# Substitutions in a minibinder against ribosomal silencing factor RsfS

The starting design was an 88-residue helical minibinder, modelled against the strands and neighbouring loops and helices of RsfS from Chloroflexota. All structures and changes in binding described here were predicted computationally, and none was observed.

Target sequence: MQNSTTFARHLVELVADKQAEDIVLLELAKVSVLADYFIMATANSERQIKAITDYAQAESAKDDRKALHVEGDTNSGWVLLDYGDVVLHVMSPTQRAYYRLEDLWRQAPMLLKIQ

Starting design: MEDFEPEEVVEKAKKYVKSRSEEDRESLIKELEELVRRLPPGGALVNIRRVFGQEGLPTEALPKDYRGLDEEEAKKRLLEIAKKIIDQ

Predicted complex (target, then binder):
Amino acid sequence: MQNSTTFARHLVELVADKQAEDIVLLELAKVSVLADYFIMATANSERQIKAITDYAQAESAKDDRKALHVEGDTNSGWVLLDYGDVVLHVMSPTQRAYYRLEDLWRQAPMLLKIQ
Amino acid sequence: MEDFEPEEVVEKAKKYVKSRSEEDRESLIKELEELVRRLPPGGALVNIRRVFGQEGLPTEALPKDYRGLDEEEAKKRLLEIAKKIIDQ
């Protein structure tokens, strides 16, 4: 099993490969006991949300990383993959703008931002 | 209420589990209500599951997901279940 940092950066690469936008990687371990990393990514359609999350799960499974929980729904504009140490959020532009999750953990270092 | 911090839920849960007092129960409930308000339902669920598991509250009754539910109904149901768990 990859360490959390390597896995988190790999997840960023996977979602970017599927054309996710506005990708942010937060080092949550610095400010919270709840997770080590958060990744947020924007997808512009239900179809793209599904493509990104299916791809991320398929590729991460090759590294013996299976999501502990999958939350949300593509038709709600938001899907969450919970790997325990790393949490990936894939959101529509509307959901991304409404919830502003980055603001809740604004104290966490932003290690990476891909437009 | 304006400056909600998700870690406040952790601290209030810790206090409540130790004291089991009505004052700490009400403080925890207020933080759970704010957490549910500020996050998508699945995000709130992930955080509540982690807080409850870390602080020794049962997690088995928490929903597995909210697929197909209206967002506000999902939030209401999540909060109702979380309150039942802390009242055990």

The binder's first helix lay against the target's S32–L34 loop and W105, while binder P40 rested on target W78 and Y99. The third helix crossed the target's strands, with R49 and R50 forming salt bridges to target E71 and D82, respectively. The fifth helix hydrogen-bonded to target Y99.

Each candidate was made from, and compared with, the best design up to that point, called the working design. Substituted positions are always the binder's, and the residues they touched are the target's.

## E to T at position 7 and P to A at position 40

E7 hydrogen-bonded to target S32 and the V33 backbone, and P40 lay against W78 and Y99. If tested, this candidate would be expected to come out behind the working design. It had no reliable pose. Threonine may have been too short for those bonds, or alanine a poorer partner for the aromatic rings.

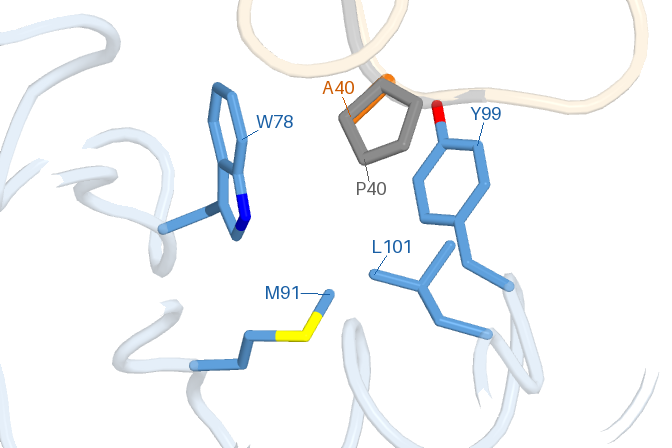
P to A at position 40, overlaid on the earlier pose near target W78 and Y99, with the old side chain gray, the new one orange and target residues blue. Throughout, dashed lines are the polar contacts of just the one model drawn; the text follows the consensus of the predictions, so the two can differ.

## V to A at position 10

V10, in the first helix, touched target L34. The sequence containing alanine was predicted to bind more loosely, and its placement was uncertain. Removing two methyl groups probably weakened a useful hydrophobic contact.

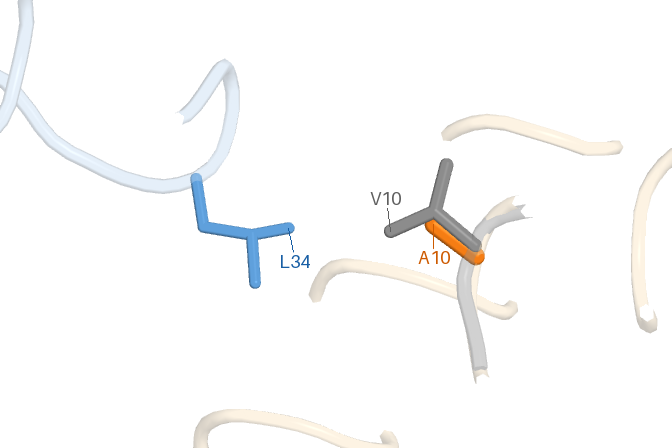
V to A at position 10, overlaid on the earlier pose near target L34.

## R to H at position 50 and K to V at position 75

R50 paired with target D82 and hydrogen-bonded to the L34 and G84 backbones, while K75 hydrogen-bonded to Y99. The predicted effect was a probable impairment, with no dependable pose. Histidine lacks arginine's reach and steady charge, and valine's side chain cannot hydrogen-bond, so either could have been responsible.

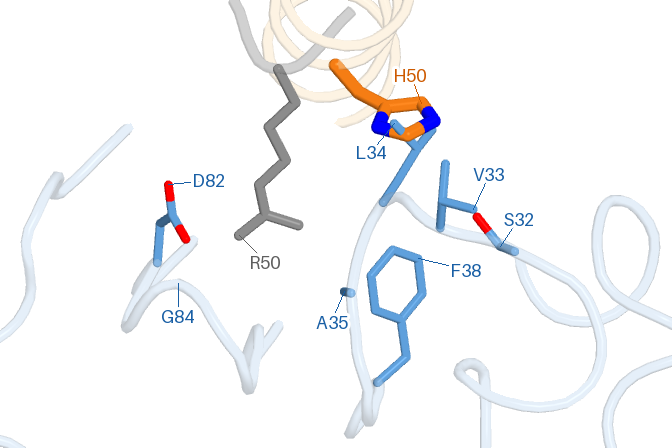
R to H at position 50, overlaid on the earlier pose near target L34, D82 and G84.

## G to L at position 43 and R to D at position 49

In the third helix, G43 only grazed target W78 and L80, while R49 bonded to H69 and E71. This variant was predicted to gain affinity, and it became the working design.

L43 reached target F38, L80, H89, L101 and W105, whereas D49 merely brushed H69. Binder F4 gained contact with target L104, though binder V10 and V46 lost contacts. Filling a largely hydrophobic pocket plausibly outweighed the lost salt bridge, but this pair alone could not establish that.

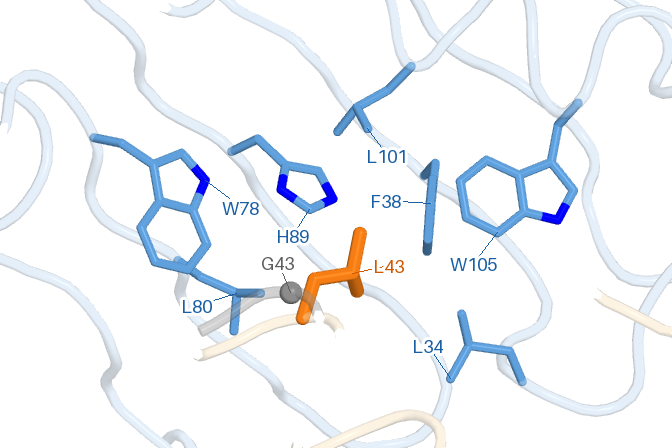
G to L at position 43, among target F38, L80, H89, L101 and W105.

## L to F at position 45

L45, also in the third helix, scarcely met target E71. Were the binder to take on phenylalanine, the expected result would be essentially unchanged binding, so the substitution was not kept. F45 lay against H69 and E71, but binder F4 left target L104, perhaps offsetting the gain.

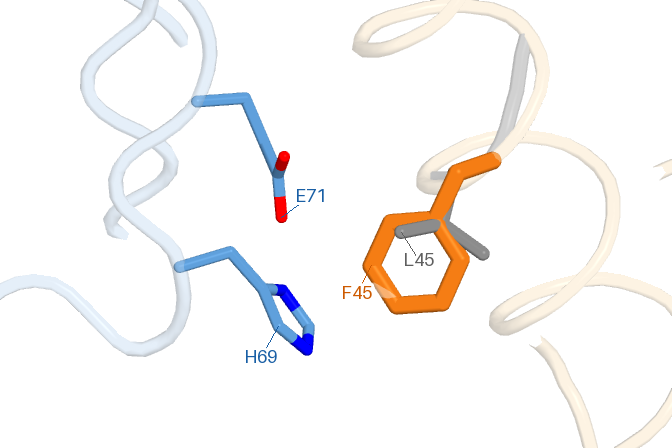
L to F at position 45, beside target H69 and E71.

## P to E at position 40 and G to V at position 42

P40 rested on target W78 and Y99, and G42 lightly touched E71, W78 and L80. Once both were replaced, the design became a far weaker binder in the model, with no trustworthy pose. A charge beside the rings, crowding by valine, or both may explain this.

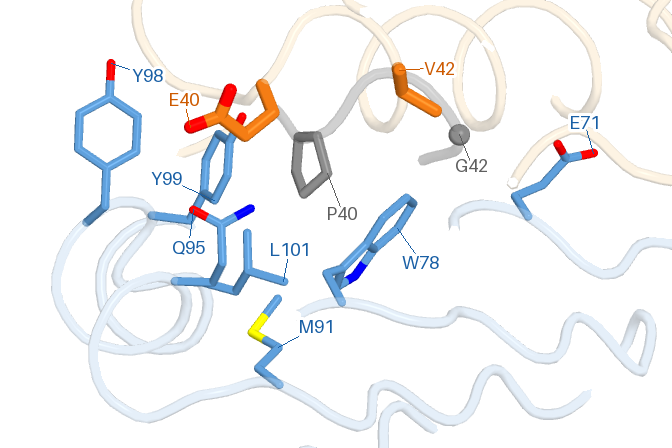
P to E at position 40 and G to V at position 42, overlaid on the earlier pose near target E71, W78 and Y99.

## F to Y at position 4 and E to V at position 7

F4 touched target L104, and E7 lay along V31 and S32, hydrogen-bonding to the serine. If tested, this pair would be expected to trail the working design. The complex was poorly defined. Valine could not supply the side-chain hydrogen bond, and tyrosine's hydroxyl may have suited L104 poorly.

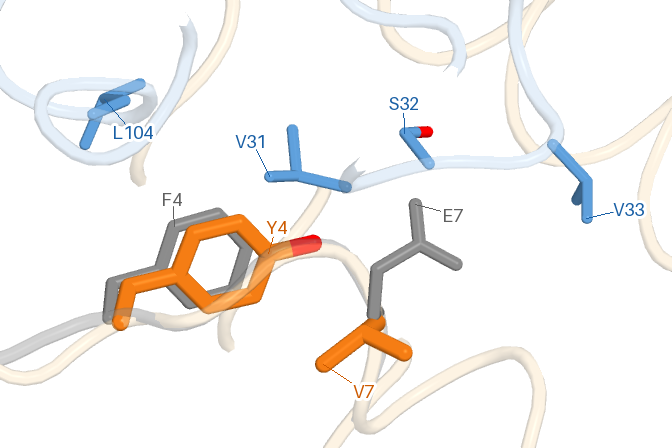
F to Y at position 4 and E to V at position 7, near target V31, S32 and L104.

## P to G at position 40 and R to K at position 67

P40 met target W78 and Y99, whereas loop residue R67 just brushed V70. The sequence containing both substitutions was predicted to bind much more loosely and could not be placed reliably. Glycine, which removes proline's ring and frees the backbone, was the likelier cause, though it was not isolated.

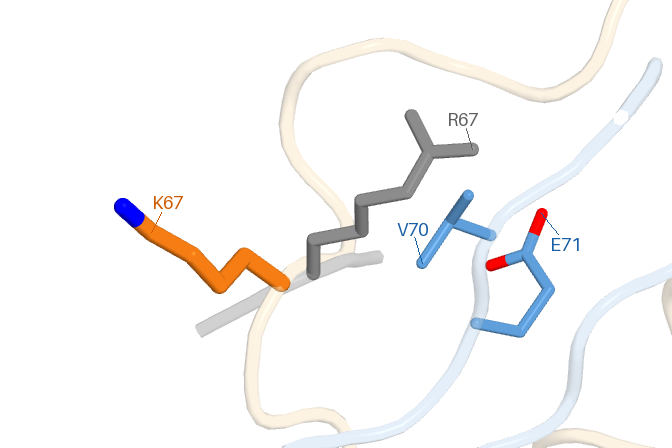
R to K at position 67, overlaid on the earlier pose near target V70 and E71.

## R to I at position 50 and Q to K at position 54

R50 bonded to target D82 and the L34 backbone, while Q54 hardly reached V33. The model indicated a probable impairment and settled on no clear pose. Isoleucine can make neither of arginine's bonds, a plausible explanation, although K54 may have contributed.

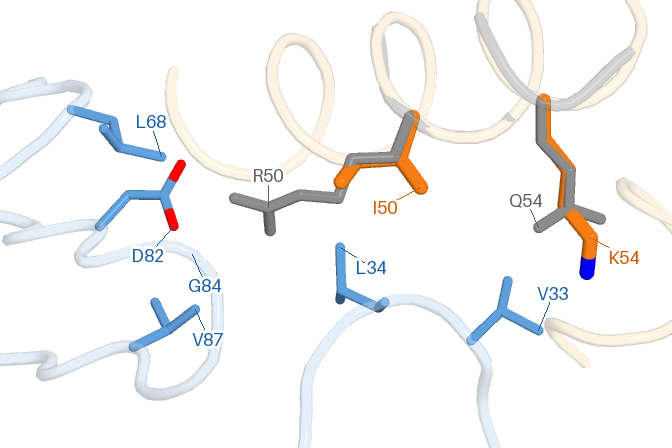
R to I at position 50 and Q to K at position 54, overlaid on the earlier pose near target V33, L34 and D82.

## P to D at position 41 and L to F at position 45

P41 and L45 made only glancing contact with target Y99 and E71, respectively. This variant was predicted to keep about the same affinity, and the working design stood. F45 again met H69 and E71, while D41 only skimmed W78, suggesting that position 41 contributed little.

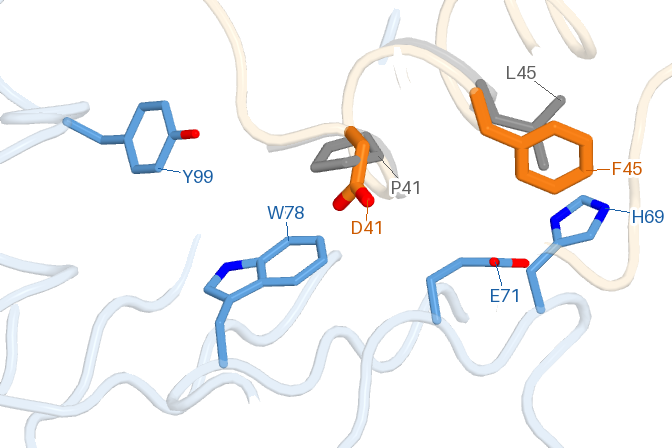
P to D at position 41 and L to F at position 45, near target H69, E71, W78 and Y99.

## G to L at position 42

G42 lay at the fringe of target E71, W78 and L80. Were the binder to take on leucine here, the predicted result would be a loss of binding. No convincing pose emerged. Together with the earlier valine candidate, this suggested too little room for a bulky side chain.

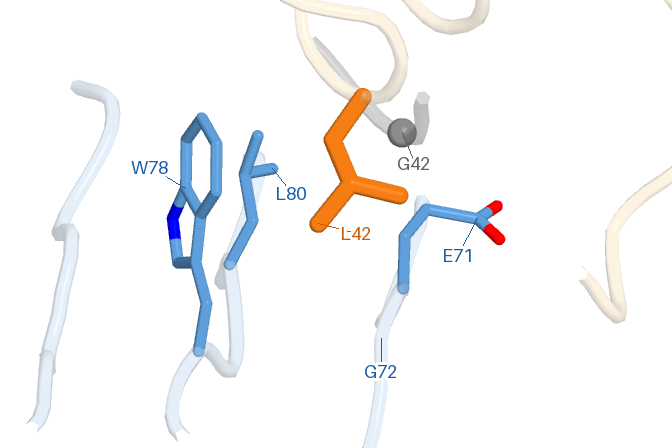
G to L at position 42, beside target E71, W78 and L80.

## R to K at position 38, L to F at position 45, N to Y at position 47 and R to K at position 50

R38 grazed target Y99 and L104, and L45 grazed E71. N47 touched L34, and R50 bonded to D82 and the L34 backbone. With all four substitutions, the design became a weaker binder in the model, and its position was unresolved. Lysine may have reproduced R50's bonds poorly, or tyrosine crowded L34, but no single cause could be assigned.

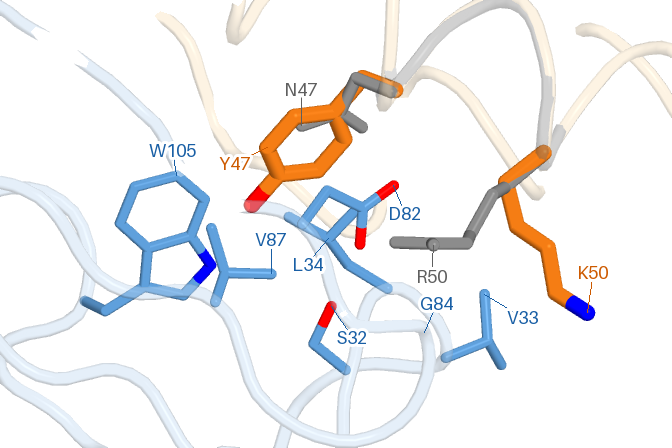
N to Y at position 47 and R to K at position 50, overlaid on the earlier pose near target L34, D82 and W105.

## F to Q at position 4

F4, near the binder's amino terminus, rested on target L104. If tested, the glutamine candidate would be expected to fall behind the working design. Its pose was uncertain. Like tyrosine earlier, glutamine brought a polar group to a contact that apparently preferred hydrocarbon.

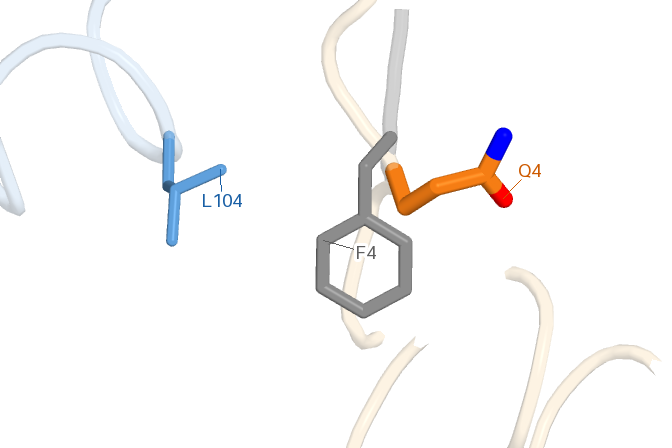
F to Q at position 4, beside target L104.

## N to K at position 47 and E to W at position 71

N47 touched target L34, and the binder's E71 hydrogen-bonded to target Y99. The sequence containing both substitutions was predicted to bind far more loosely, with no credible pose. Lysine may have placed a charge on a hydrophobic patch, while tryptophan exchanged a hydrogen-bond acceptor for bulk.

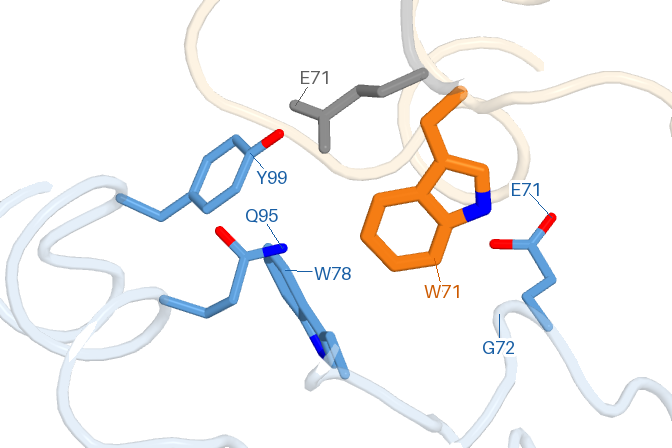
E to W at binder position 71, near target W78, Q95 and Y99.

## N to L at position 47 and Q to S at position 54

N47 set a polar amide against target L34, and Q54 only brushed V33. The predicted effect was a probable improvement, and both substitutions entered the working design.

L47 touched L34 and W105, while S54 made no lasting contact. Binder V10 met target V33 and L34, although F4 lost target L104 and L43 lost W105. Leucine plausibly suited this hydrophobic patch better than the polar residues tried there, but its effect was not separated from serine's.

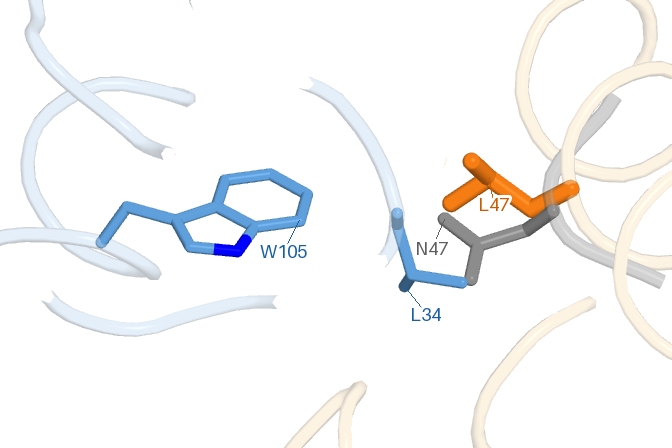
N to L at position 47, beside target L34 and W105.

## L to F at position 45, alongside L47 and S54

L45 still made little contact with target E71. This time the phenylalanine variant was predicted to gain affinity, and it became the working design.

F45 met H69 and E71 as before, but binder Y66 now hydrogen-bonded to target E71, and binder R67 formed a salt bridge with it. These additional bonds may explain why a previously neutral substitution helped in this background.

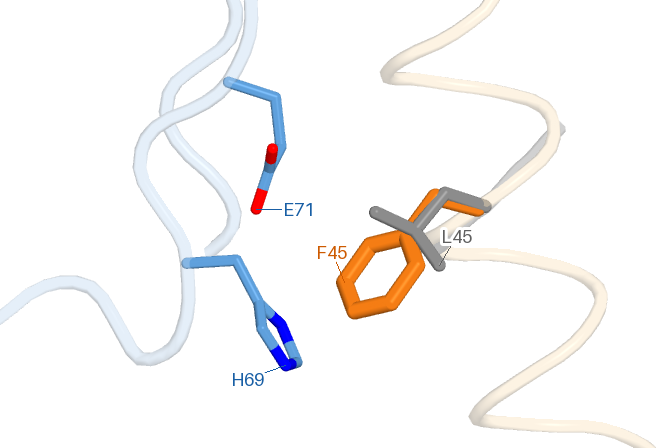
L to F at position 45, against target H69 and E71.

## G to E at position 53, T to V at position 59, P to F at position 63 and L to K at position 69

None of the four original residues touched the target consistently. Were the binder to take on these substitutions, the expected result would be improved binding, so all were carried forward. Their replacements made no steady contact either, leaving the gain unexplained by the interface. An effect on the binder's own fold was possible.

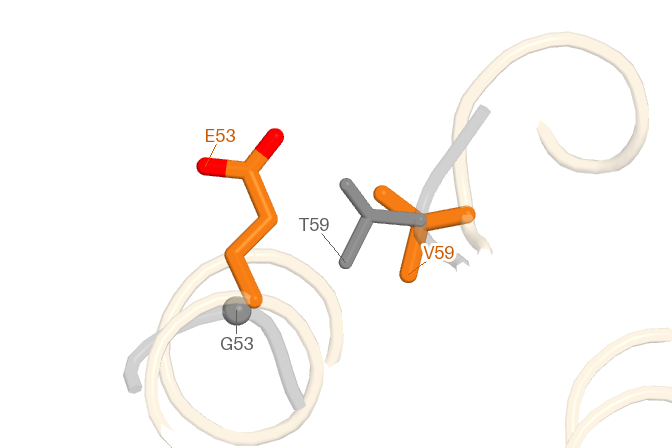
G to E at position 53 and T to V at position 59, with no target residue close enough to draw.

## L to I at position 43 and V to P at position 51

L43 now sat among target W78, L80, H89, L101 and W105, while V51 skimmed L34. Once both were replaced, the design became a much weaker binder in the model.

I43 retained only L80 and H89, P51 still skimmed L34, and binder V46 lost target H69. Isoleucine, branching closer to the backbone, apparently filled the pocket less well, and proline may also have distorted the helix.

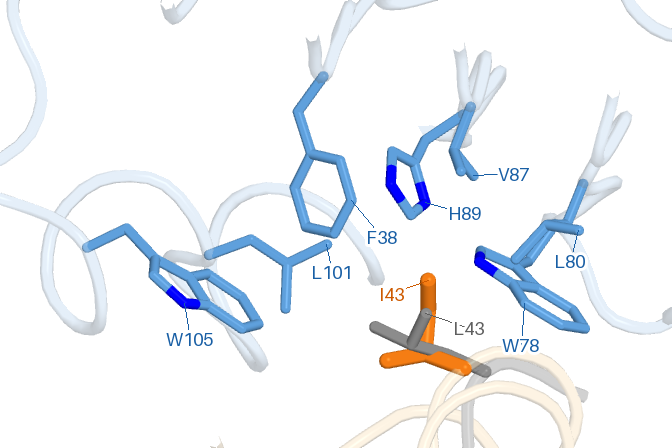
L to I at position 43, among target W78, L80, H89, L101 and W105.

## L to G at position 43

This substitution removed the side chain that touched target W78, L80, H89, L101 and W105. If tested, the candidate would be expected to finish far behind the working design. G43 only grazed W78 and L80, and the binder shifted on the target. This isolated reversal supported leucine as an anchor and as the likely source of the earlier gain.

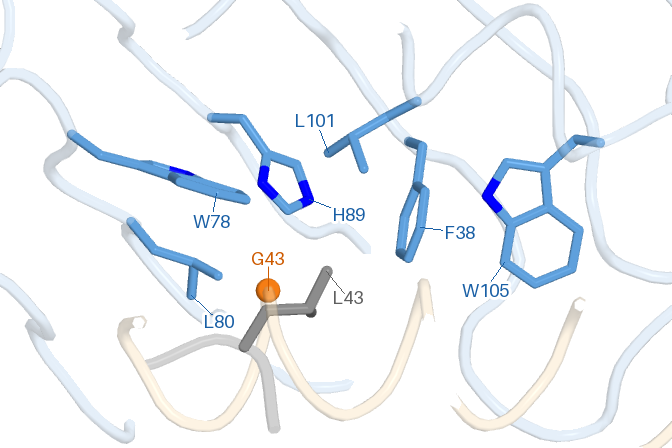
L to G at position 43, near target W78, L80, H89, L101 and W105.

## The final design

The best design combined L43, F45, L47, D49, E53, S54, V59, F63 and K69. It was predicted to bind far better than the start, with a confidently modelled interface.

Final design: MEDFEPEEVVEKAKKYVKSRSEEDRESLIKELEELVRRLPPGLAFVLIDRVFESEGLPVEALFKDYRGKDEEEAKKRLLEIAKKIIDQ

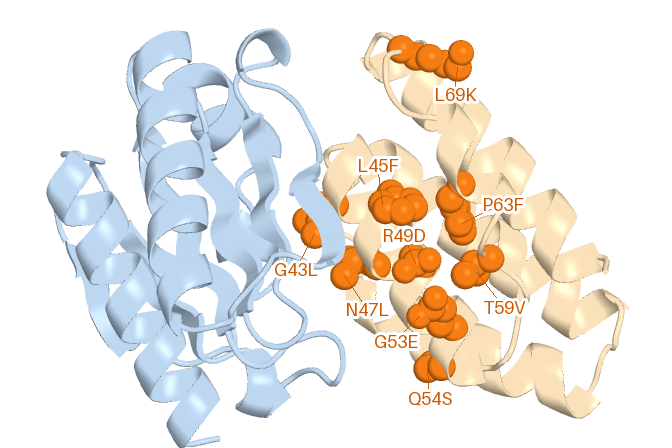
The whole final complex, with the target pale blue, the binder pale orange and side chains differing from the start as orange spheres.

## What RsfS wants from a binder

The predictions favored a hydrophobic centre, with leucine at binder position 43 filling the pocket of target W78, L80, H89, L101 and W105, and leucine at 47 covering target L34 and W105. Binder F4 and V10 extended this nonpolar surface to target L104 and L34. Phenylalanine at 45, against target H69 and E71, helped only once L47 and S54 were present.

They also favored keeping binder R50 for target D82 and the nearby backbone, E7 for target S32, E71 for target Y99, and P40 against target W78 and Y99, although these positions were only ever changed in combination. The clearest things to avoid were emptying the pocket at position 43, adding bulk at 42, shrinking the side chain at 10 and placing a polar residue at 4.